# Nanobody variants against the swnK carrier domain

The target is the carrier domain of the PKS-NRPS hybrid synthetase swnK from Metarhizium robertsii.

Target sequence: QPTSELEQRIQAIWSDILGHDRFGIEDNFFRIGGDSVRIIRMQAALEKQLHRPVPTPKLFEHYTIKALAAYLAGTG

Starting nanobody, numbered sequentially along the chain: QVQLVETGGGLVQPGGSLRLSCTASGFDQEMLRWYWVRQAPGKGLEWLSEILTPLVHDSYADSVKGRFTISRDNAKNTLYLQMNSLQPDDTAVYFCAKIRALAFDQGRSQNYWGQGTQVTVSS

A model of the two together, with the target as the first chain:
Amino acid sequence: QPTSELEQRIQAIWSDILGHDRFGIEDNFFRIGGDSVRIIRMQAALEKQLHRPVPTPKLFEHYTIKALAAYLAGTG
Amino acid sequence: QVQLVETGGGLVQPGGSLRLSCTASGFDQEMLRWYWVRQAPGKGLEWLSEILTPLVHDSYADSVKGRFTISRDNAKNTLYLQMNSLQPDDTAVYFCAKIRALAFDQGRSQNYWGQGTQVTVSS
């Protein structure tokens, strides 16, 4: 249940990458079909939409939609 | 020992074609998900394509869609990337990678990578 525009954008990116939408904002990317190559794909999608660099280690650190959205919102 | 070895790189003129191969060895079970990824000089890694087996379900990055085709030969345990309409910005080291389908839920991905093959598209 995404509650922000950023959470909604991340959810759409994950659905495209994972090929399904059976997850919520607190689900662990790596337990629902993610892996380190799919992190590379996510980084590219985020940088395109947000027009800023997104460090790869931060995508491993913030591996739920909720956590990633909070990180991105907090660092601007 | 698990190994992925890419071959088929080289020098090609703009508009040309190349076919890359990635041969897996040392695996005792069928790979379920394979990837092609590239790294251009001075740039980060760029995902290009993935294929799921045994049912062929593939996807492509927008930058290569329509020009590149991923495929697999199960008898040879080999993944291919057919690259058509190559342009100078396709110049990169091309890597294949794979993951065991059941390893992804432990927070540590079991991705295996080859050493890469150089593709150079010169004007």

All structures and outcomes here are computed rather than measured, with each variant judged at its predicted interface.

## F to Y at position 104 and N to Y at position 111

Mutating F to Y at position 104 and N to Y at position 111, both in CDR3, gives a poorer predicted binder than the start. Originally, F104 rests against target G33, and N111 hydrogen-bonds to the backbone and side chain of target S36. The variant cannot be placed reliably on the target, so its contacts are unknown.

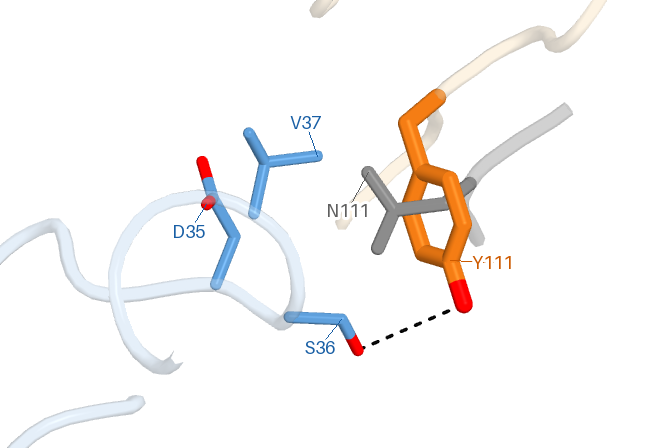
N to Y at position 111, with the old side chain in gray, the new one in orange and target D35, S36 and V37 in blue. Each close-up shows one of several predicted models, with close polar atoms joined by dashes; a bond that most other predictions lack is treated as absent in the text.

## N to Y at position 111

On its own, N to Y at position 111 also has a negative predicted effect. The binding mode is again uncertain, but a tyrosine ring is probably too large for the spot beside target S36 where the compact amide fits.

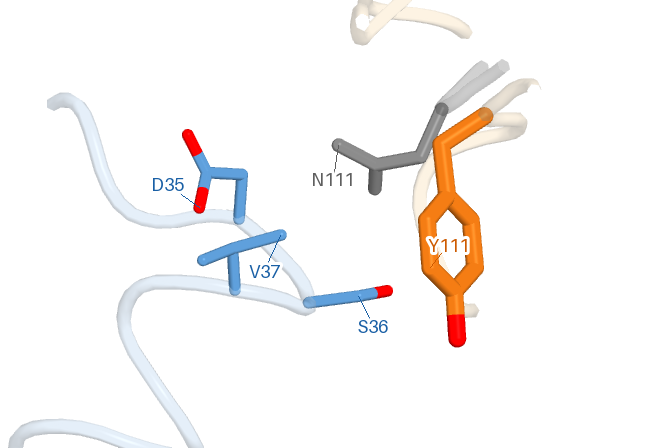
N to Y at position 111, beside target D35, S36 and V37.

## R to L at position 33 and F to P at position 104

The variant with R to L at position 33 and F to P at position 104 is inferior by the score. R33, in CDR1, forms a salt bridge with target D35 and lies against target R38 despite their like charges. Leucine cannot make that bridge, and proline may bend CDR3 near target G33. No dependable complex emerges, and either mutation could be responsible.

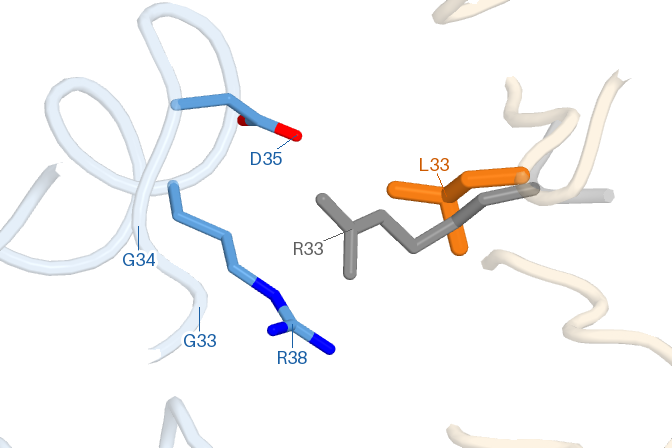
R to L at position 33 near target G33, G34, D35 and R38, with the variant laid onto the earlier pose.

## E to D at position 50

E to D at position 50, in CDR2, makes a poorer predicted binder. E50 forms salt bridges with R38 and R41 on a target helix. Aspartate keeps the charge but is one carbon shorter, so reach may matter, although the variant's placement is too uncertain to confirm this.

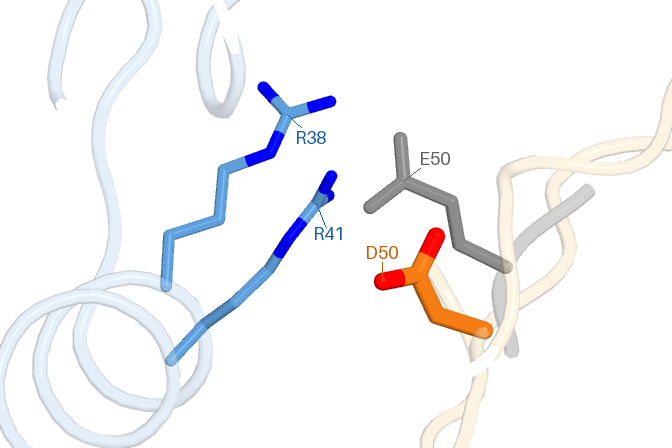
E to D at position 50, with target R38 and R41.

## Y to T at position 35 and D to S at position 105

The predicted effect of Y to T at position 35 with D to S at position 105 is negative, and the start remains the running best. Y35, in CDR1, hydrogen-bonds to target D35 and lies against it and V37, while D105, in CDR3, has no consistent partner. The variant has no well-defined pose. Losing the tyrosine is the likelier cause, though it is not isolated here.

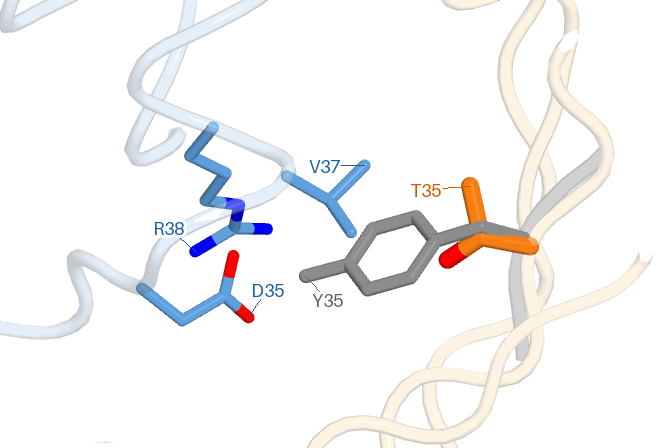
Y to T at position 35 near target D35, V37 and R38, with the variant laid onto the earlier pose.

## I to A at position 99 and D to K at position 105

With I to A at position 99 and D to K at position 105, both in CDR3, the nanobody is a better predicted binder and becomes the running best. Alanine sits against target D35 as isoleucine does, and K105 only grazes target R31. These contacts do not explain the gain, and neither mutation can be credited alone.

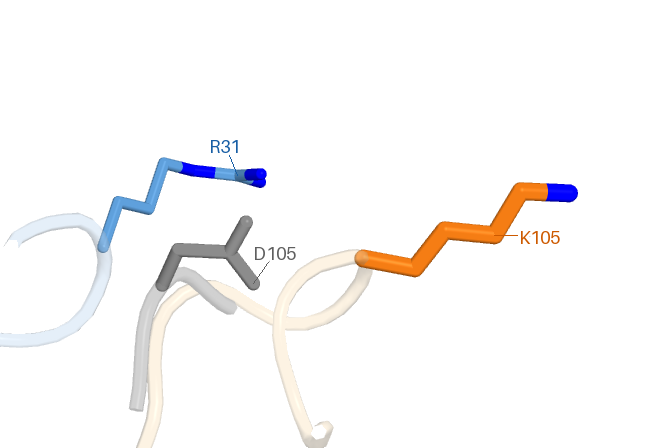
D to K at position 105 near target R31, with the old binder laid onto the new pose.

## F to D at position 104

F to D at position 104 leaves the score about level, so the running best stays. In that design F104 only brushes target R31, and aspartate finds no lasting contact. The ring appears to contribute little in this setting.

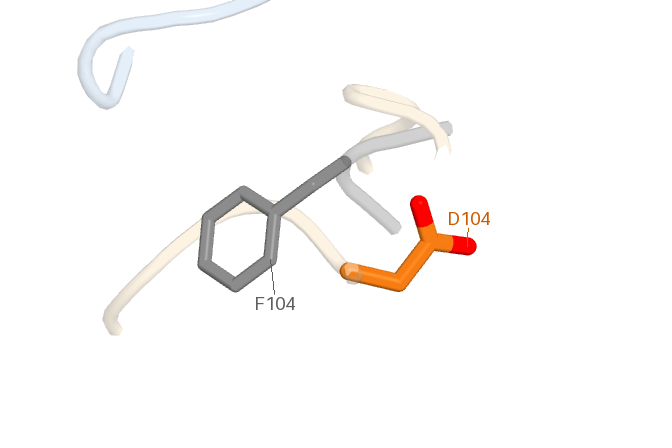
F to D at position 104, with the old binder laid onto the new pose and no target residue close enough to draw.

## Y to F at position 35 and R to W at position 108

Combining Y to F at position 35 with R to W at position 108 yields a much poorer predicted binder. Y35 lies against target D35, V37 and R38, and phenylalanine lacks the hydroxyl that bonds to that aspartate. R108, in CDR3, makes only faint contact with target F30. Where the new rings sit cannot be modelled with confidence.

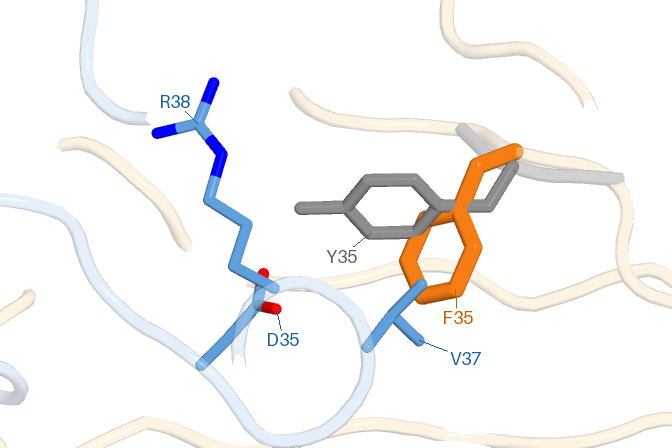
Y to F at position 35 near target D35, V37 and R38, with the variant laid onto the earlier pose.

## R to W at position 108

Taken alone, R to W at position 108 is inferior by the score. Arginine's light contact with target F30 hardly explains this, and the variant's pose is unresolved. The drop is smaller than when position 35 also changes, which suggests that the binder's Y35 hydroxyl matters.

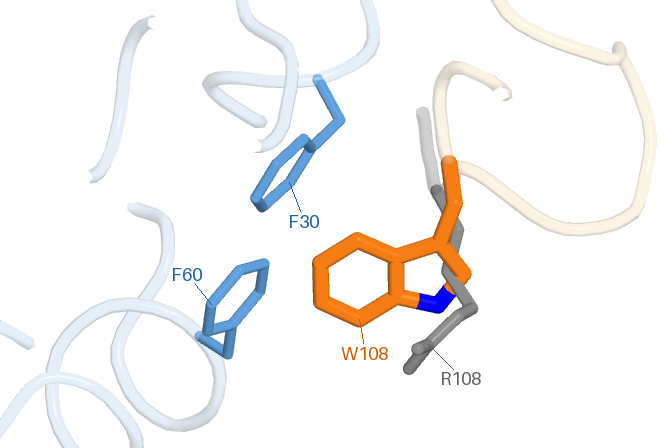
R to W at position 108, with target F30 and F60.

## E to W at position 50

E to W at position 50 has a strongly negative predicted effect. A bulky, neutral ring cannot replace glutamate's salt bridges to target R38 and R41, and no reliable pose is found. Together with the aspartate variant, this suggests that the site needs both negative charge and the proper length.

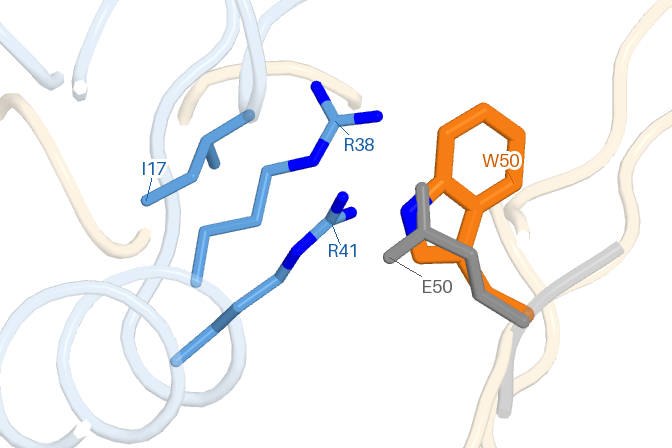
E to W at position 50 near target I17, R38 and R41, with the variant laid onto the earlier pose.

## F to P at position 104 and N to A at position 111

F to P at position 104 with N to A at position 111 is roughly neutral by the score and is not kept. Proline gives up a marginal contact with target R31, which binder A103 now leans against. A111 only skims target S36 and V37, without asparagine's hydrogen bonds. Those bonds may be dispensable or offset by the new contact, so bulk is the likelier problem with tyrosine at 111.

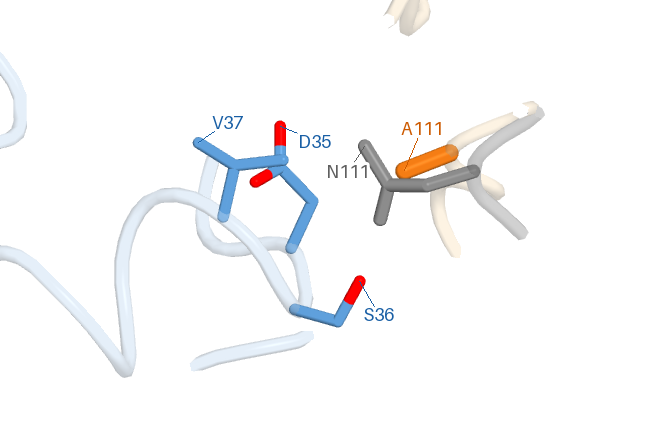
N to A at position 111, beside target D35, S36 and V37.

## L to E at position 52, K to R at position 105 and S to Q at position 109

Together, L to E at position 52, K to R at position 105 and S to Q at position 109 make a much better predicted binder, the new running best. In CDR2, L52 has no regular partner, whereas E52 just reaches target R38 and may complement its positive charge. R105 grazes target R31, as lysine does.

S109 lies against target F30 and D35 and hydrogen-bonds to the S36 backbone. Q109 meets target F30 and F60 and bonds to S36 backbone to backbone, while binder N111 gains contact with target V37. This variant alone cannot apportion the gain.

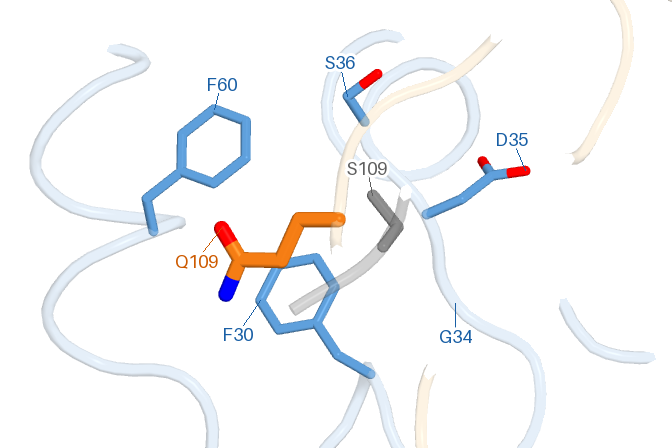
S to Q at position 109, among target F30, G34, D35, S36 and F60.

## E to V at position 52, F to E at position 104 and Q to Y at position 110

For E to V at position 52, F to E at position 104 and Q to Y at position 110, the predicted effect is negative. Valine stays at the edge of target R38 but offers no charge, and neither E104 nor Y110 holds a contact. Binder Q109 loses its backbone bond to target S36, and N111 its contact with target V37. The lost charge or a shift in CDR3 could account for the decline.

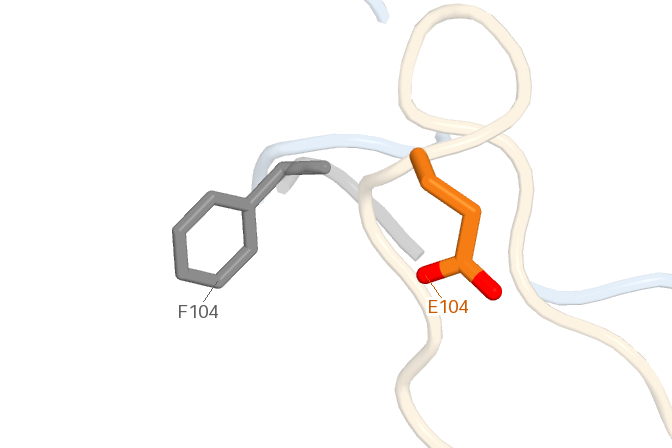
F to E at position 104, with the old binder laid onto the new pose and no target residue near enough to show.

## R to S at position 33, F to Q at position 104 and G to Q at position 107

Mutating R to S at position 33, F to Q at position 104 and G to Q at position 107 produces a poorer predicted binder. Serine forfeits arginine's salt bridge to target D35 and its hydrogen bond to the G33 backbone. Binder Q109 also loses its contact with target F30 and its backbone bond to S36.

New contacts do form, including hydrogen bonds from binder Q104, Q107 and Y35 to target R31, N28 and R38, respectively. They apparently fail to offset the losses. The result fits an important role for R33 without isolating it.

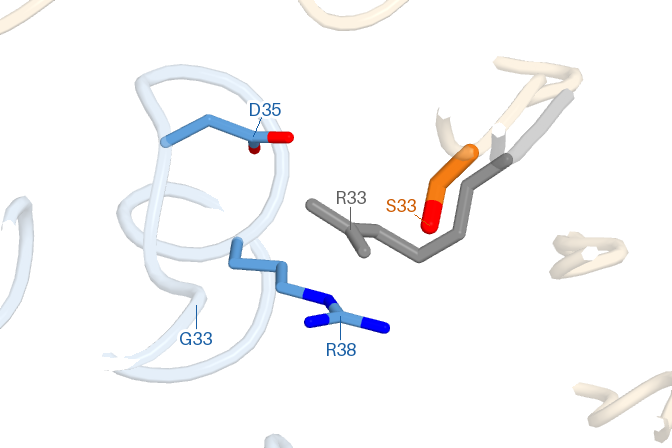
R to S at position 33, with target G33, D35 and R38.

## A to I at position 99 and F to P at position 104

A to I at position 99, paired with F to P at position 104, is inferior by the score. Isoleucine presses more closely on target D35, but binder N111 loses its hydrogen bond to that residue, and Q109 loses its contact with target F30 and its backbone bond to S36. Since proline at 104 is tolerated in an earlier pairing, crowding by isoleucine is a plausible, unproven cause.

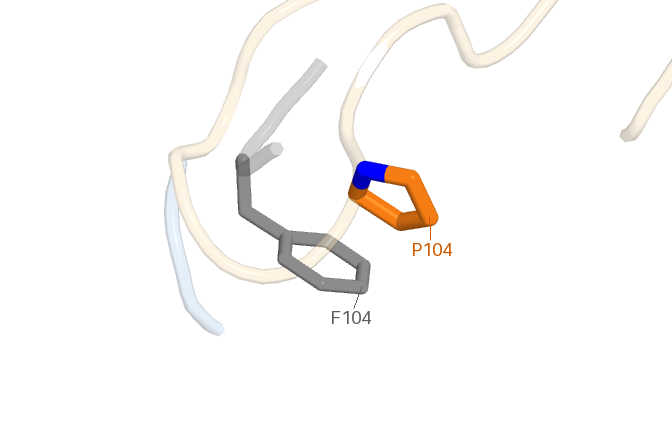
F to P at position 104, with the old binder laid onto the new pose and no target residue within drawing range.

## Q to S at position 109

The predicted effect of Q to S at position 109 is positive, and this variant becomes the running best. Serine keeps the contacts with target F30 and F60 and the bond to S36, which uses only backbone atoms. Binder Q106 gains a backbone hydrogen bond to target R31, while N111 no longer packs against target V37.

The smaller side chain may let CDR3 settle more comfortably. With serine restored, the earlier large gain traces to position 52, position 105 or both.

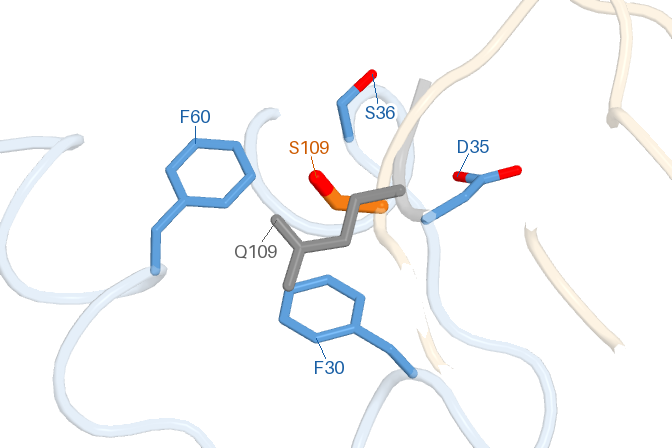
Q to S at position 109, among target F30, D35, S36 and F60.

## R to G at position 105

R to G at position 105 gives a poorer predicted binder and is not kept. Both residues only brush target R31, but other contacts disappear: binder R33 and Q106 lose their hydrogen bonds to target G33 and R31, respectively, and S109 leaves target F30. Glycine's flexibility may unsettle the loop and its neighbors.

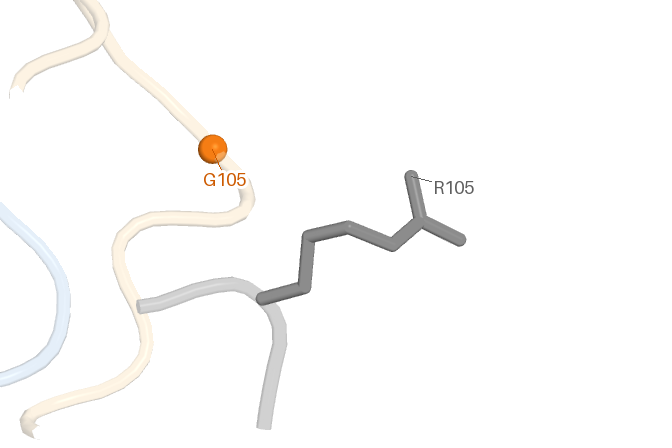
R to G at position 105, with the old binder laid onto the new pose and no target residue close enough to draw.

## L to E at position 52, I to A at position 99 and D to R at position 105

The best design overall is the variant from Q to S at position 109. It differs from the start by L to E at position 52, I to A at position 99 and D to R at position 105. It is a much better predicted binder than the start, with a confidently modelled interface.

Final sequence: QVQLVETGGGLVQPGGSLRLSCTASGFDQEMLRWYWVRQAPGKGLEWLSEIETPLVHDSYADSVKGRFTISRDNAKNTLYLQMNSLQPDDTAVYFCAKARALAFRQGRSQNYWGQGTQVTVSS

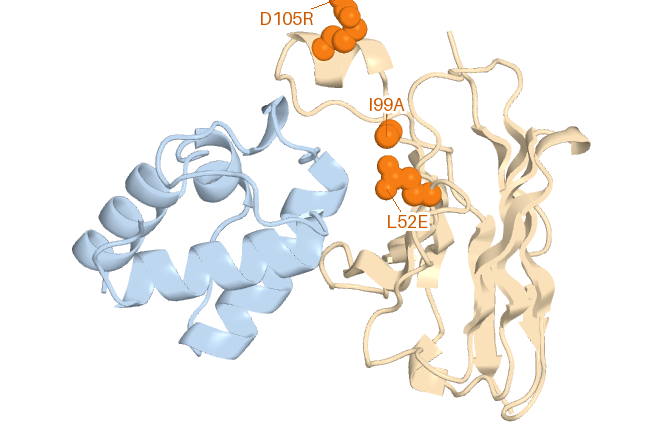
The final complex, with the target in pale blue, the binder in pale orange and side chains that differ from the start as orange spheres.

The predictions favor a binder that complements the target's charged patch of D35, R38 and R41. Glutamate at binder position 50 reaches both arginines, and another at 52 may help. Target D35 is best met by tyrosine at 35, hydroxyl included, and probably arginine at 33. In the framework, L45, W47 and W113 cover target V37, I40 and R41, and D62 pairs with target K48, although no variant tests these positions.

In CDR3, the predictions favor compact residues near target D35 and S36: alanine at 99, serine at 109 and asparagine at 111, where alanine also seems tolerated. Arginine is preferred to glycine at 105, while 104 appears permissive. They argue against shortening or replacing E50, removing the Y35 hydroxyl or the R33 charge, and placing large aromatic side chains at 108 or 111.